Reshaping a nanobody against a DUF7793 protein

The starting design is a 120-residue nanobody that sits against helices and adjoining loops of a DUF7793 domain-containing protein from Adhaeribacter. Both the structures and the changes in binding described here come from computer modelling, not from measurement.

Target (possibly one domain of the protein): MAVIYFQNNYLTLYHHAAESLGHPVWTGFASGDEHRNSVLECVKLIQEEKPQLWLTDNRKMKAVRKADQDWFTQEIIPIMAASYLRKFAVLISEDIFNQMAVENIYQQTTKINNFEMKFFDNEALALAWLKQAAI

Starting nanobody: EVQLAESGGGLVEPGGSLRLSCAASGRTSNIITMGWGRQAPGKQRELVATIGDGGGAYYVDSVKGRFTISRDNAKNTVYLQMNSLKPEDTAVYYCNAVQLLRGGKLKRSWGQGTQVTVSS

Structure prediction before any mutation:
Amino acid sequence: MAVIYFQNNYLTLYHHAAESLGHPVWTGFASGDEHRNSVLECVKLIQEEKPQLWLTDNRKMKAVRKADQDWFTQEIIPIMAASYLRKFAVLISEDIFNQMAVENIYQQTTKINNFEMKFFDNEALALAWLKQAAI
Amino acid sequence: EVQLAESGGGLVEPGGSLRLSCAASGRTSNIITMGWGRQAPGKQRELVATIGDGGGAYYVDSVKGRFTISRDNAKNTVYLQMNSLKPEDTAVYYCNAVQLLRGGKLKRSWGQGTQVTVSS
């Protein structure tokens, strides 16, 4: 049912076609090109498969460098917000510095008319929320 | 290899409207978004609005509710309808396109810009 769309040392990116779900699972610390190229594989999935749902699993992800946070906010957020994505769930990292980085990115993004973003510490709750119909 | 041609700028009174157009030509098959940025005197260029193939749109807070981005996919053309214009909207407006290149890199290309002036 789920297929691995892309995998390297830092990212296993699943696609669940039946659920219209992109599902990156992040581990460890990547920076510069290693981080950004992994993020761009997520963009490729978004453009090719046009998922409506996204579950980013940051639980084992470590810190993200400030430059990579700024790049994501400036270059990637507008692309994701303009895509077919409608619901974006985040599984919160165990690493406090990753939590801070992701919260900083979220707070620098203002109201986004086209999708909802929510944070979870429980995978089952995140999946349940993603399955709820938008009204 | 993408060329962007903007039009529709001009002088308008506060509260007025303008419609900007931007046609993309050349290598357009790998464009993932198109949009508009602007640069006011003495300020850094900022993104204003972005649109994807599916019509999803992103706006900065200062223009939400006043500006609408739209796209004609058959013509590779994007439009920015600007209503309720304010003096602080005065800027050079630039069309842009983002391409996803082989090797996973993004390339943002900008047009030449069109002046929008909101003044009485």
């Amino acid at each position: 049912m789920a297929v691995i769309y892309f995998q390297n040392n830092y990212l296993t990116l699943y696609h669940h076609a039946a659920e219209s779900l992109g599902h990156p699972v992040w581990t460890g610390f990547a920076s510069g090109d290693e981080h950004r190229n992994s993020v761009l594989e997520c963009v490729k999935l978004i453009q090719e498969e046009k998922p409506q749902l996204w579950l980013t699993d940051n639980r084992k992800m470590k810190a993200v460098r400030k430059a990579d946070q700024d790049w994501f906010t400036q270059e990637i957020i507008p692309i994701m917000a303009a895509s077919y994505l409608r619901k974006f769930a985040v599984l919160i990292s165990e690493d406090i510095f990753n939590q801070m980085a992701v919260e900083n990115i979220y707070q620098q993004t203002t109201k986004i008319n086209n999708f909802e973003m929510k944070f979870f510490d429980n995978e089952a709750l995140a999946l349940a929320w993603l399955k709820q119909a938008a009204i | 290899e993408v060329q962007l041609a903007e039009s529709g700028g001009g002088l308008v009174e506060p509260g007025g409207s303008l419609r900007l157009s931007c046609a993309a030509s050349g290598r357009t098959s790998n464009i993932i978004t198109m949009g508009w940025g602007r640069q006011a005197p003495g300020k850094q260029r900022e993104l204003v609005a972005t649109i994807g193939d599916g019509g999803g749109a992103y706006y900065v807070d200062s223009v939400k509710g006043r500006f609408t981005i739209s796209r004609d996919n058959a013509k590779n053309t994007v439009y920015l309808q600007m209503n309720s214009l304010k003096p602080e909207d005065t800027a050079v407006y630039y069309c842009n396109a983002v391409q996803l290149l082989r090797g996973g890199k993004l390339k943002r290309s900008w047009g030449q810009g069109t002046q929008v002036t909101v003044s009485s």

Residues are numbered sequentially along each chain, without an antibody numbering scheme. In CDR1, I32 rests on target Q47 and I79, and T33 also meets I79. In CDR2, T50 and Y58 share target P78, with Y58 extending to A81 and I112. CDR3 places L106 on target L40 and pairs R108 with target E75 in a salt bridge. From the framework, D61 lies against target T110, while K64 touches target K111 and hydrogen-bonds to its backbone.

Each step makes one or more swaps in the nanobody and is compared with the parent sequence, the best design up to that point.

Step 1. G54D, in CDR2, gives a predicted loss. The glycine only grazes target Y84, whereas the aspartate lies against it, and binder K105 gains a hydrogen bond to target N37. The added contacts do not explain the loss; the loop may need glycine's flexibility or small size. The parent sequence stays.

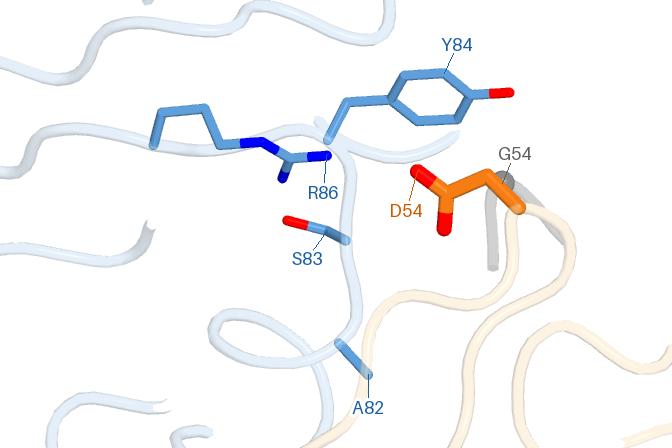
G54D beside target A82, S83, Y84 and R86, with the old side chain gray, the new one orange and target residues blue. Throughout, dashed lines are the polar contacts of just the one model drawn; some don't hold up in repeat predictions, and the text doesn't count them.

Step 2. With T50W in CDR2 and G104Y in CDR3, the design ranks far lower and is dropped. In the parent sequence, T50 sits on target P78 and G104 skims target L40, but the variant cannot be placed reliably. Either large ring might crowd the interface.

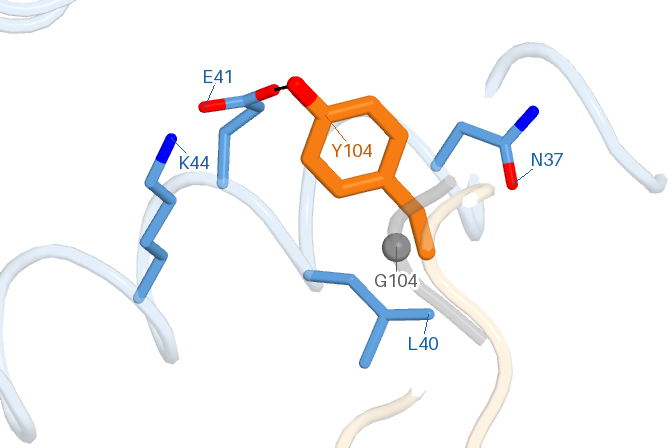
G104Y with target N37, L40, E41 and K44.

Step 3. Y58W, in CDR2, brings a predicted gain. The tyrosine touches target P78, A81 and I112; the tryptophan keeps P78 and A81, though I112 drops out in this model. Aromatic rings stack well on proline, and the broader indole probably covers this nonpolar patch better. W58 enters the parent sequence.

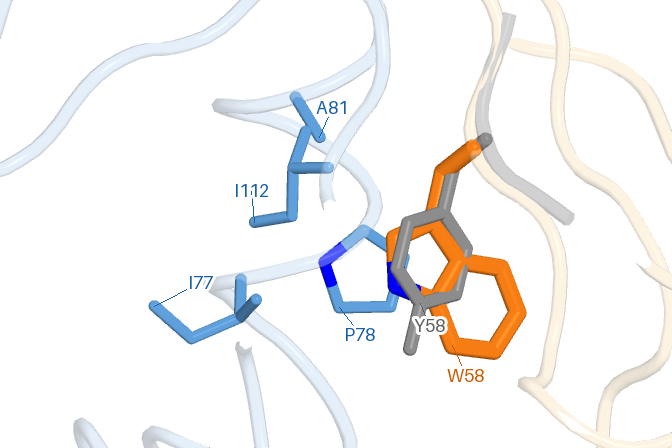
Y58W with target I77, P78, A81 and I112.

Step 4. The CDR2 pair I51S and G56S ranks lower. Position 51 only brushes target A82 with either side chain. S56 turns glycine's faint contacts into hydrogen bonds to the backbone of target A81 and S83 and packing on N114. Binder D53 also gains a salt bridge to target K50 and a backbone hydrogen bond to target Y84. These additions leave the loss unexplained, but I51 typically faces a nanobody's core, where serine could weaken the loop's support. Neither swap is kept.

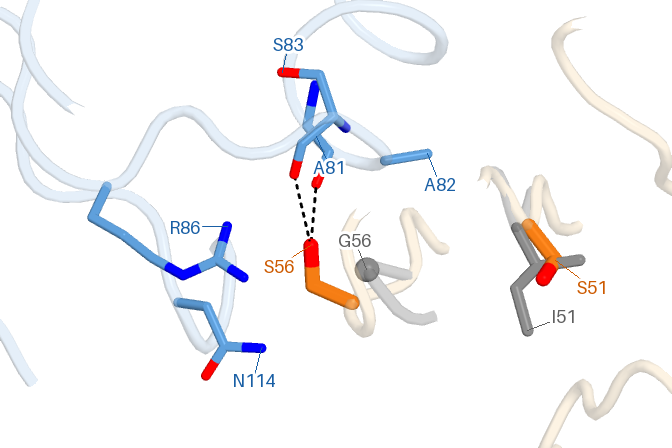
G56S and I51S with target A81, A82, S83, R86 and N114.

Step 5. Combining I32V, T50N, W58R and L106Q produces a large predicted loss, and no dependable pose emerges. The original residues, spread over all three CDRs, cover target L40, Q47, P78, I79 and A81. Shrinking one and making the rest more polar plausibly strips away hydrophobic packing, though no swap can be singled out. The parent sequence stands.

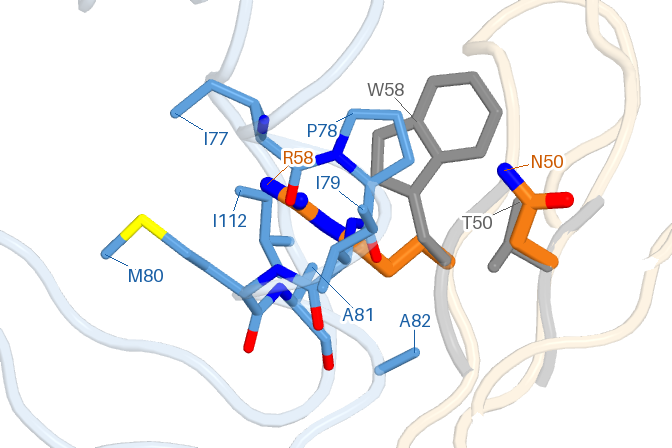
W58R and T50N, laid onto the earlier design's pose, with target I77, P78, I79, M80, A81, A82 and I112.

Step 6. D53E in CDR2 and G104V in CDR3 together rank higher. D53 hardly reaches target K50 and Y84, while the longer glutamate forms a salt bridge with K50. Valine fills out glycine's glancing contact with target L40 and also meets E41, and binder L106 now reaches target I79. Both charge pairing and added packing could contribute, and both swaps are carried forward.

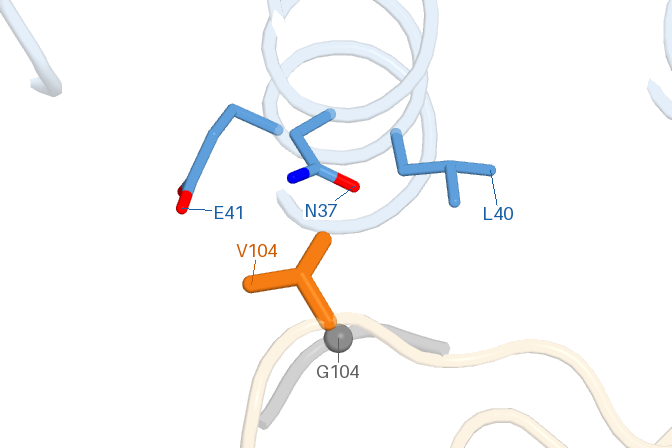
G104V with target N37, L40 and E41.

Step 7. E53M causes a predicted loss. The salt bridge with target K50 disappears, and the methionine merely brushes target Y84. Since the two side chains are of similar length, this single swap suggests that the negative charge is what matters. E53 stays.

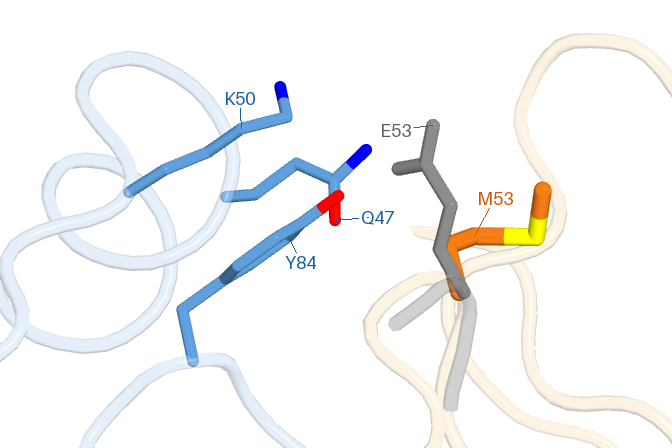
E53M with target Q47, K50 and Y84.

Step 8. I51L with G56A leaves the ranking about level. Leucine, like isoleucine, is only just in touch with target A82, while alanine settles onto A82 more fully than glycine does. Binder L47 gains target P78 and E53 hydrogen-bonds to target Q47, but L106 loses target I79. These shifts may offset one another, and the parent sequence is retained.

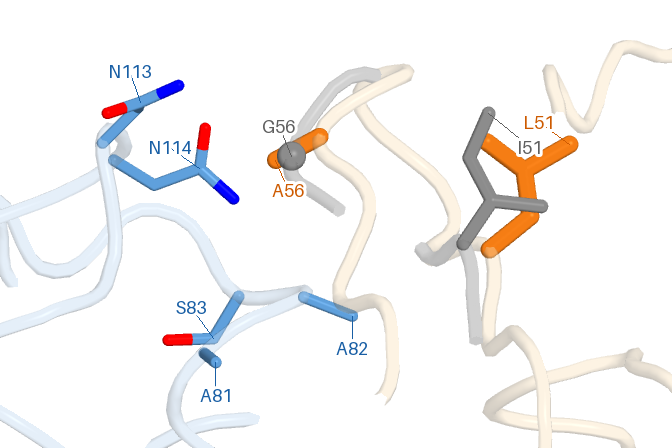
G56A and I51L with target A81, A82, S83, N113 and N114.

Step 9. The variant carrying T50S and L106F ranks far lower. Without threonine's methyl group, position 50 nearly lets go of target P78. F106 keeps leucine's partners, target L40 and I79, and adds E75. Elsewhere, binder L100 meets target V43 and the backbone of binder A57 hydrogen-bonds to target N114. Weaker packing at P78 is a plausible cause, but the phenylalanine may also fit poorly. Both swaps are discarded.

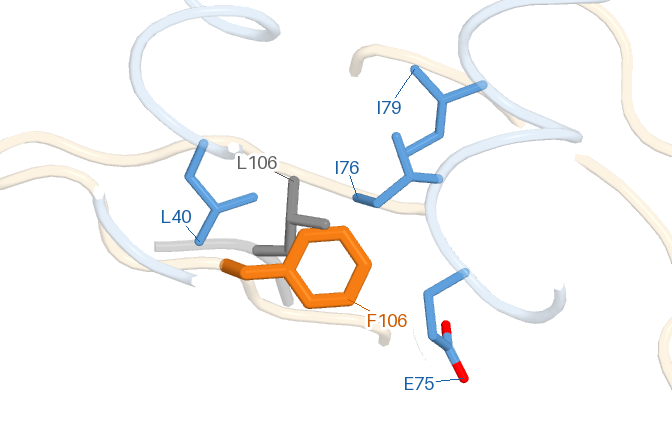
L106F with target L40, E75, I76 and I79.

Step 10. A large predicted loss follows I32T, T33A, G56Q and L106F. In CDR1, T32 holds target Q47 but loses I79, and A33 has no lasting contact, so the loop comes off I79. Q56 lies on target A82 and S83, and F106 retains L40 and I79. Binder L47 picks up target P78, and R108 hydrogen-bonds to the backbone of target E75. Uncovering hydrophobic I79 could be costly, although L106F, shared with step 9, is also suspect. Nothing is kept.

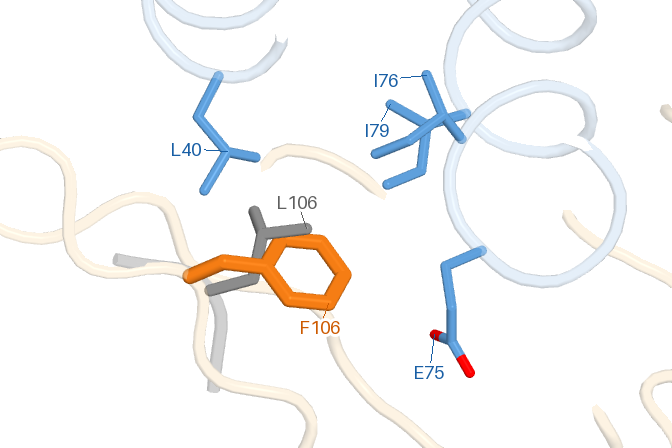
L106F alongside target L40, E75, I76 and I79.

Step 11. I31M, G52L, Y59Q and R108Y rank far lower as a set, with the pose left uncertain. In the parent sequence, I31 skims target Q47, G52 skims target A82, and Y59 has no regular partner. Tyrosine cannot reproduce the salt bridge from R108 to target E75, and leucine may lack room at 52. Neither explanation is isolated, and the set is dropped.

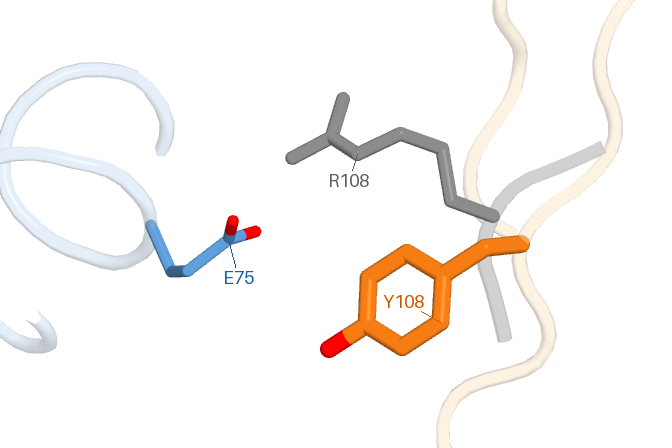
R108Y, laid onto the earlier design's pose, with target E75.

Step 12. N30S, G56N, W58Y and K105F give a predicted loss. Positions 30 and 105 make no consistent target contact before or after. N56 rests on target A82 and hydrogen-bonds to the backbone of S83. Y58 touches target P78, A81 and I112, just as W58 does in the current parent sequence. Step 3 suggests that returning to the smaller ring accounts for some of the loss. The parent sequence is unchanged.

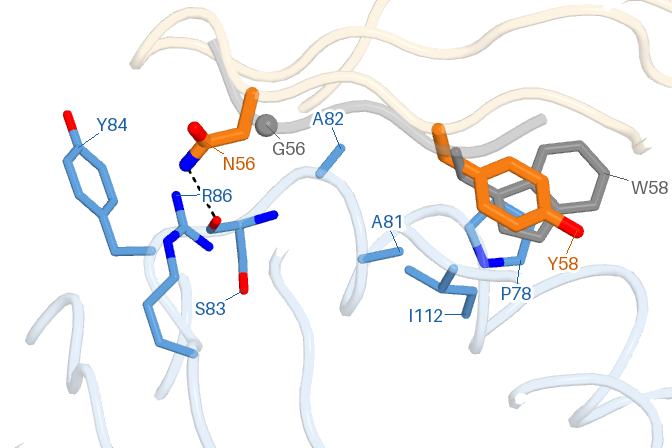
W58Y and G56N with target P78, A81, A82, S83, Y84, R86 and I112.

Step 13. G56S alone makes essentially no predicted difference and is not adopted. Where glycine is barely in contact, serine meets target A82 and hydrogen-bonds to the backbone of S83. An exposed hydrogen bond often just replaces one with water. The result points toward I51S as the problem in step 4, though the parent sequence has changed since then.

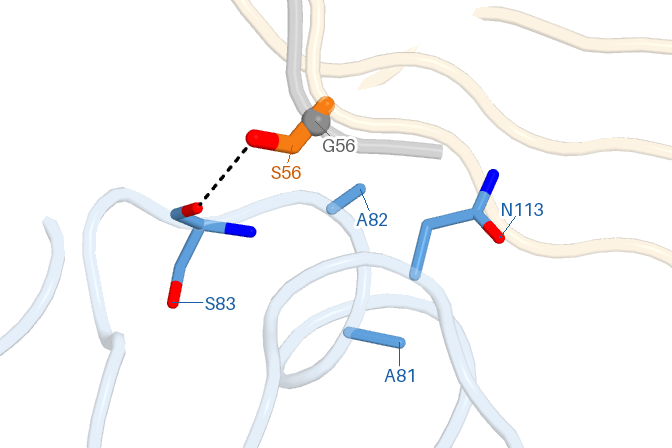
G56S with target A81, A82, S83 and N113.

Step 14. G54T ranks lower, so the glycine remains. Threonine presses on target Y84, which glycine only grazes. Binder E53 joins it there, and the backbone of binder A57 hydrogen-bonds to target N114. With both a charged and a neutral replacement losing despite added contact, the loop shape that glycine permits seems to matter more than touching Y84.

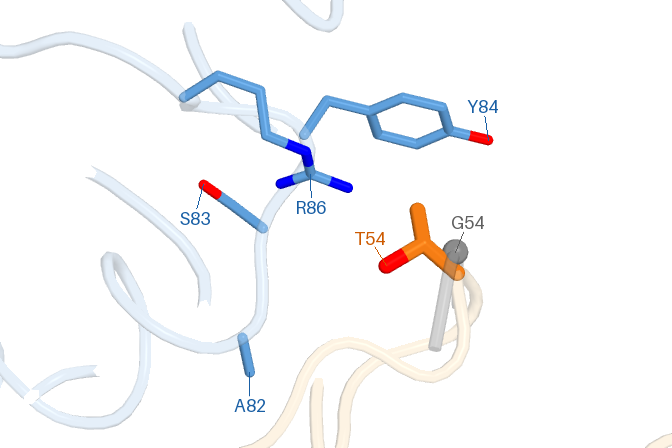
G54T with target A82, S83, Y84 and R86.

Step 15. The combination of I32L, G56N, W58Y and V104S yields a predicted loss. L32 keeps target Q47 and I79, and Y58 adds target I77 to tryptophan's partners. N56 meets target A82 and hydrogen-bonds to R86 and the S83 backbone. S104 stays on target L40 but trades valine's packing on E41 for a hydrogen bond, and the backbone of binder A57 bonds to target N114. The new polar contacts apparently fail to repay the lost nonpolar bulk at 58 and 104. The variant is set aside.

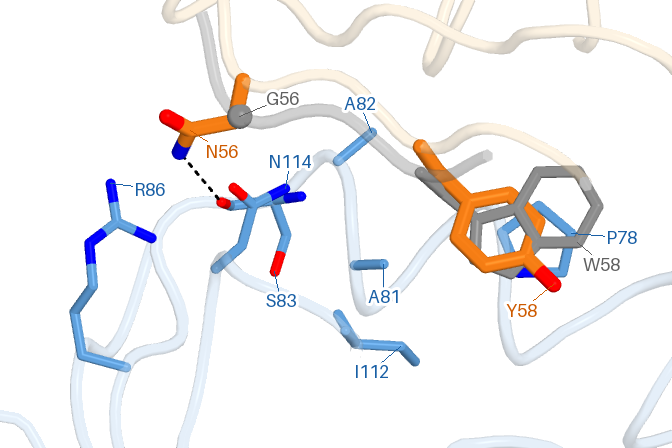
W58Y and G56N with target P78, A81, A82, S83, R86, I112 and N114.

Step 16. T50D, G52K, V104I and L106I rank far lower, and the model finds no convincing placement. The first two put charges beside nonpolar target P78 and A82, where shedding water would be costly. The others reshape the side chains that cover target L40, E41 and I79. The charges are the likelier cause, but that is an inference, and all four are rejected.

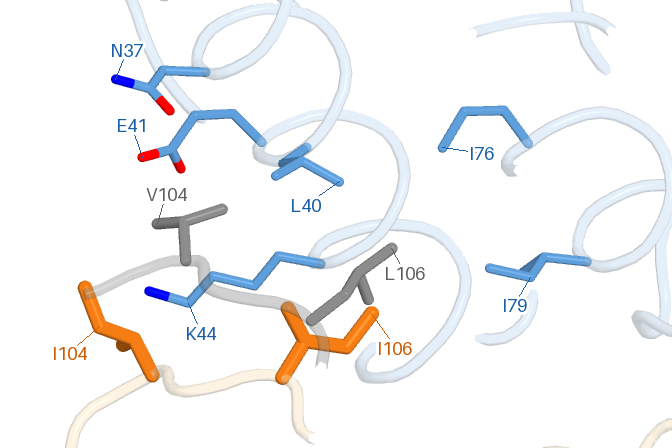
L106I and V104I, laid onto the earlier design's pose, with target N37, L40, E41, K44, I76 and I79.

Step 17. Pairing G54D with L100V, in CDR3, results in a large predicted loss. D54 lies on target Y84 and forms a salt bridge with R86. Shortening L100 removes its packing on target K44, leaving a faint touch on Q47. Binder L106 loses target I79, while binder L47 gains target P78. G54D already ranked lower alone, and thinner CDR3 packing probably adds to the cost. The parent sequence holds.

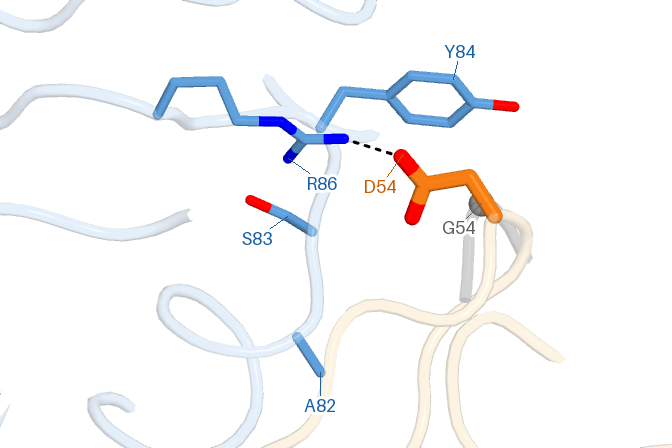
G54D near target A82, S83, Y84 and R86.

Step 18. With I51V, G56F, Q99E and K107E, the design ranks higher. F56 replaces glycine's light touches with packing on target A82 and Y84, and binder L100 gains target V43. V51 remains at the fringe of A82, and CDR3 positions 99 and 107 have no stable target contact before or after. The phenylalanine is the most visible explanation, covering surface that smaller residues cannot, but the added negative charge may act indirectly. All four swaps are kept.

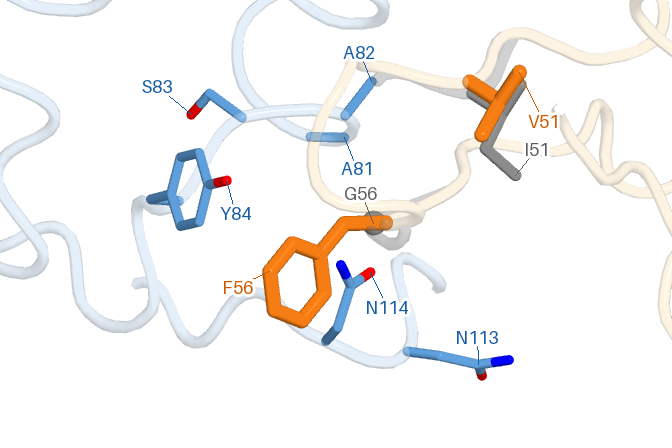
G56F and I51V with target A81, A82, S83, Y84, N113 and N114.

The design from step 18 is the best overall. It carries I51V, D53E, G56F, Y58W, Q99E, G104V and K107E, has a confidently modelled interface, and shows a large predicted gain over the start.

Final nanobody: EVQLAESGGGLVEPGGSLRLSCAASGRTSNIITMGWGRQAPGKQRELVATVGEGGFAWYVDSVKGRFTISRDNAKNTVYLQMNSLKPEDTAVYYCNAVELLRGVKLERSWGQGTQVTVSS

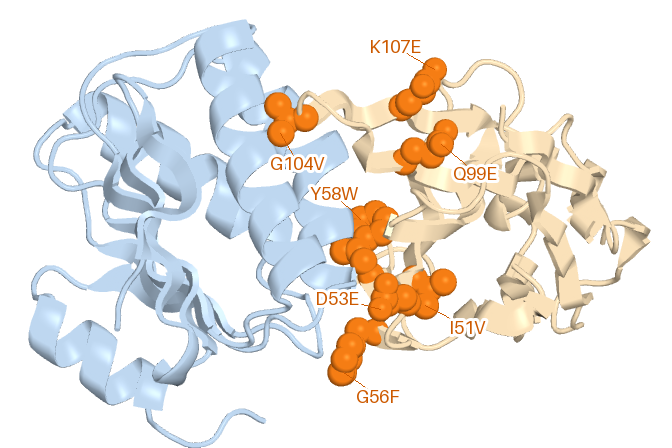
The final complex, with the target pale blue, the binder pale orange and side chains that differ from the start as orange spheres.

For this target, the predictions favor well-fitted nonpolar cover of two helices. On the stretch from target P78 to Y84, that means tryptophan at binder 58 over P78, A81 and nearby I112, threonine at 50 beside P78, and I32 and T33 on I79. Phenylalanine at 56, over A82 and Y84, also appears to suit it, although it is tested only with other swaps. On the helix bearing target L40, V43 and K44, the favored design uses the aliphatic side chains of L100, V104 and L106.

Around this packing, the predictions favor complementary charges: glutamate at binder 53 for target K50, with the best design also pairing R108 with target E75 and framework D61 with target K111, whose backbone hydrogen-bonds to binder K64.

They disfavor replacing glycine 54, removing the charge at 53 and returning 58 to tyrosine. Every variant altering binder 50, 52 or 106 ranks far lower, though always with other swaps present, so these positions call for caution. Extra hydrogen bonds near target S83 bring no predicted gain in the variants tried, so nonpolar packing should not be given up to make them.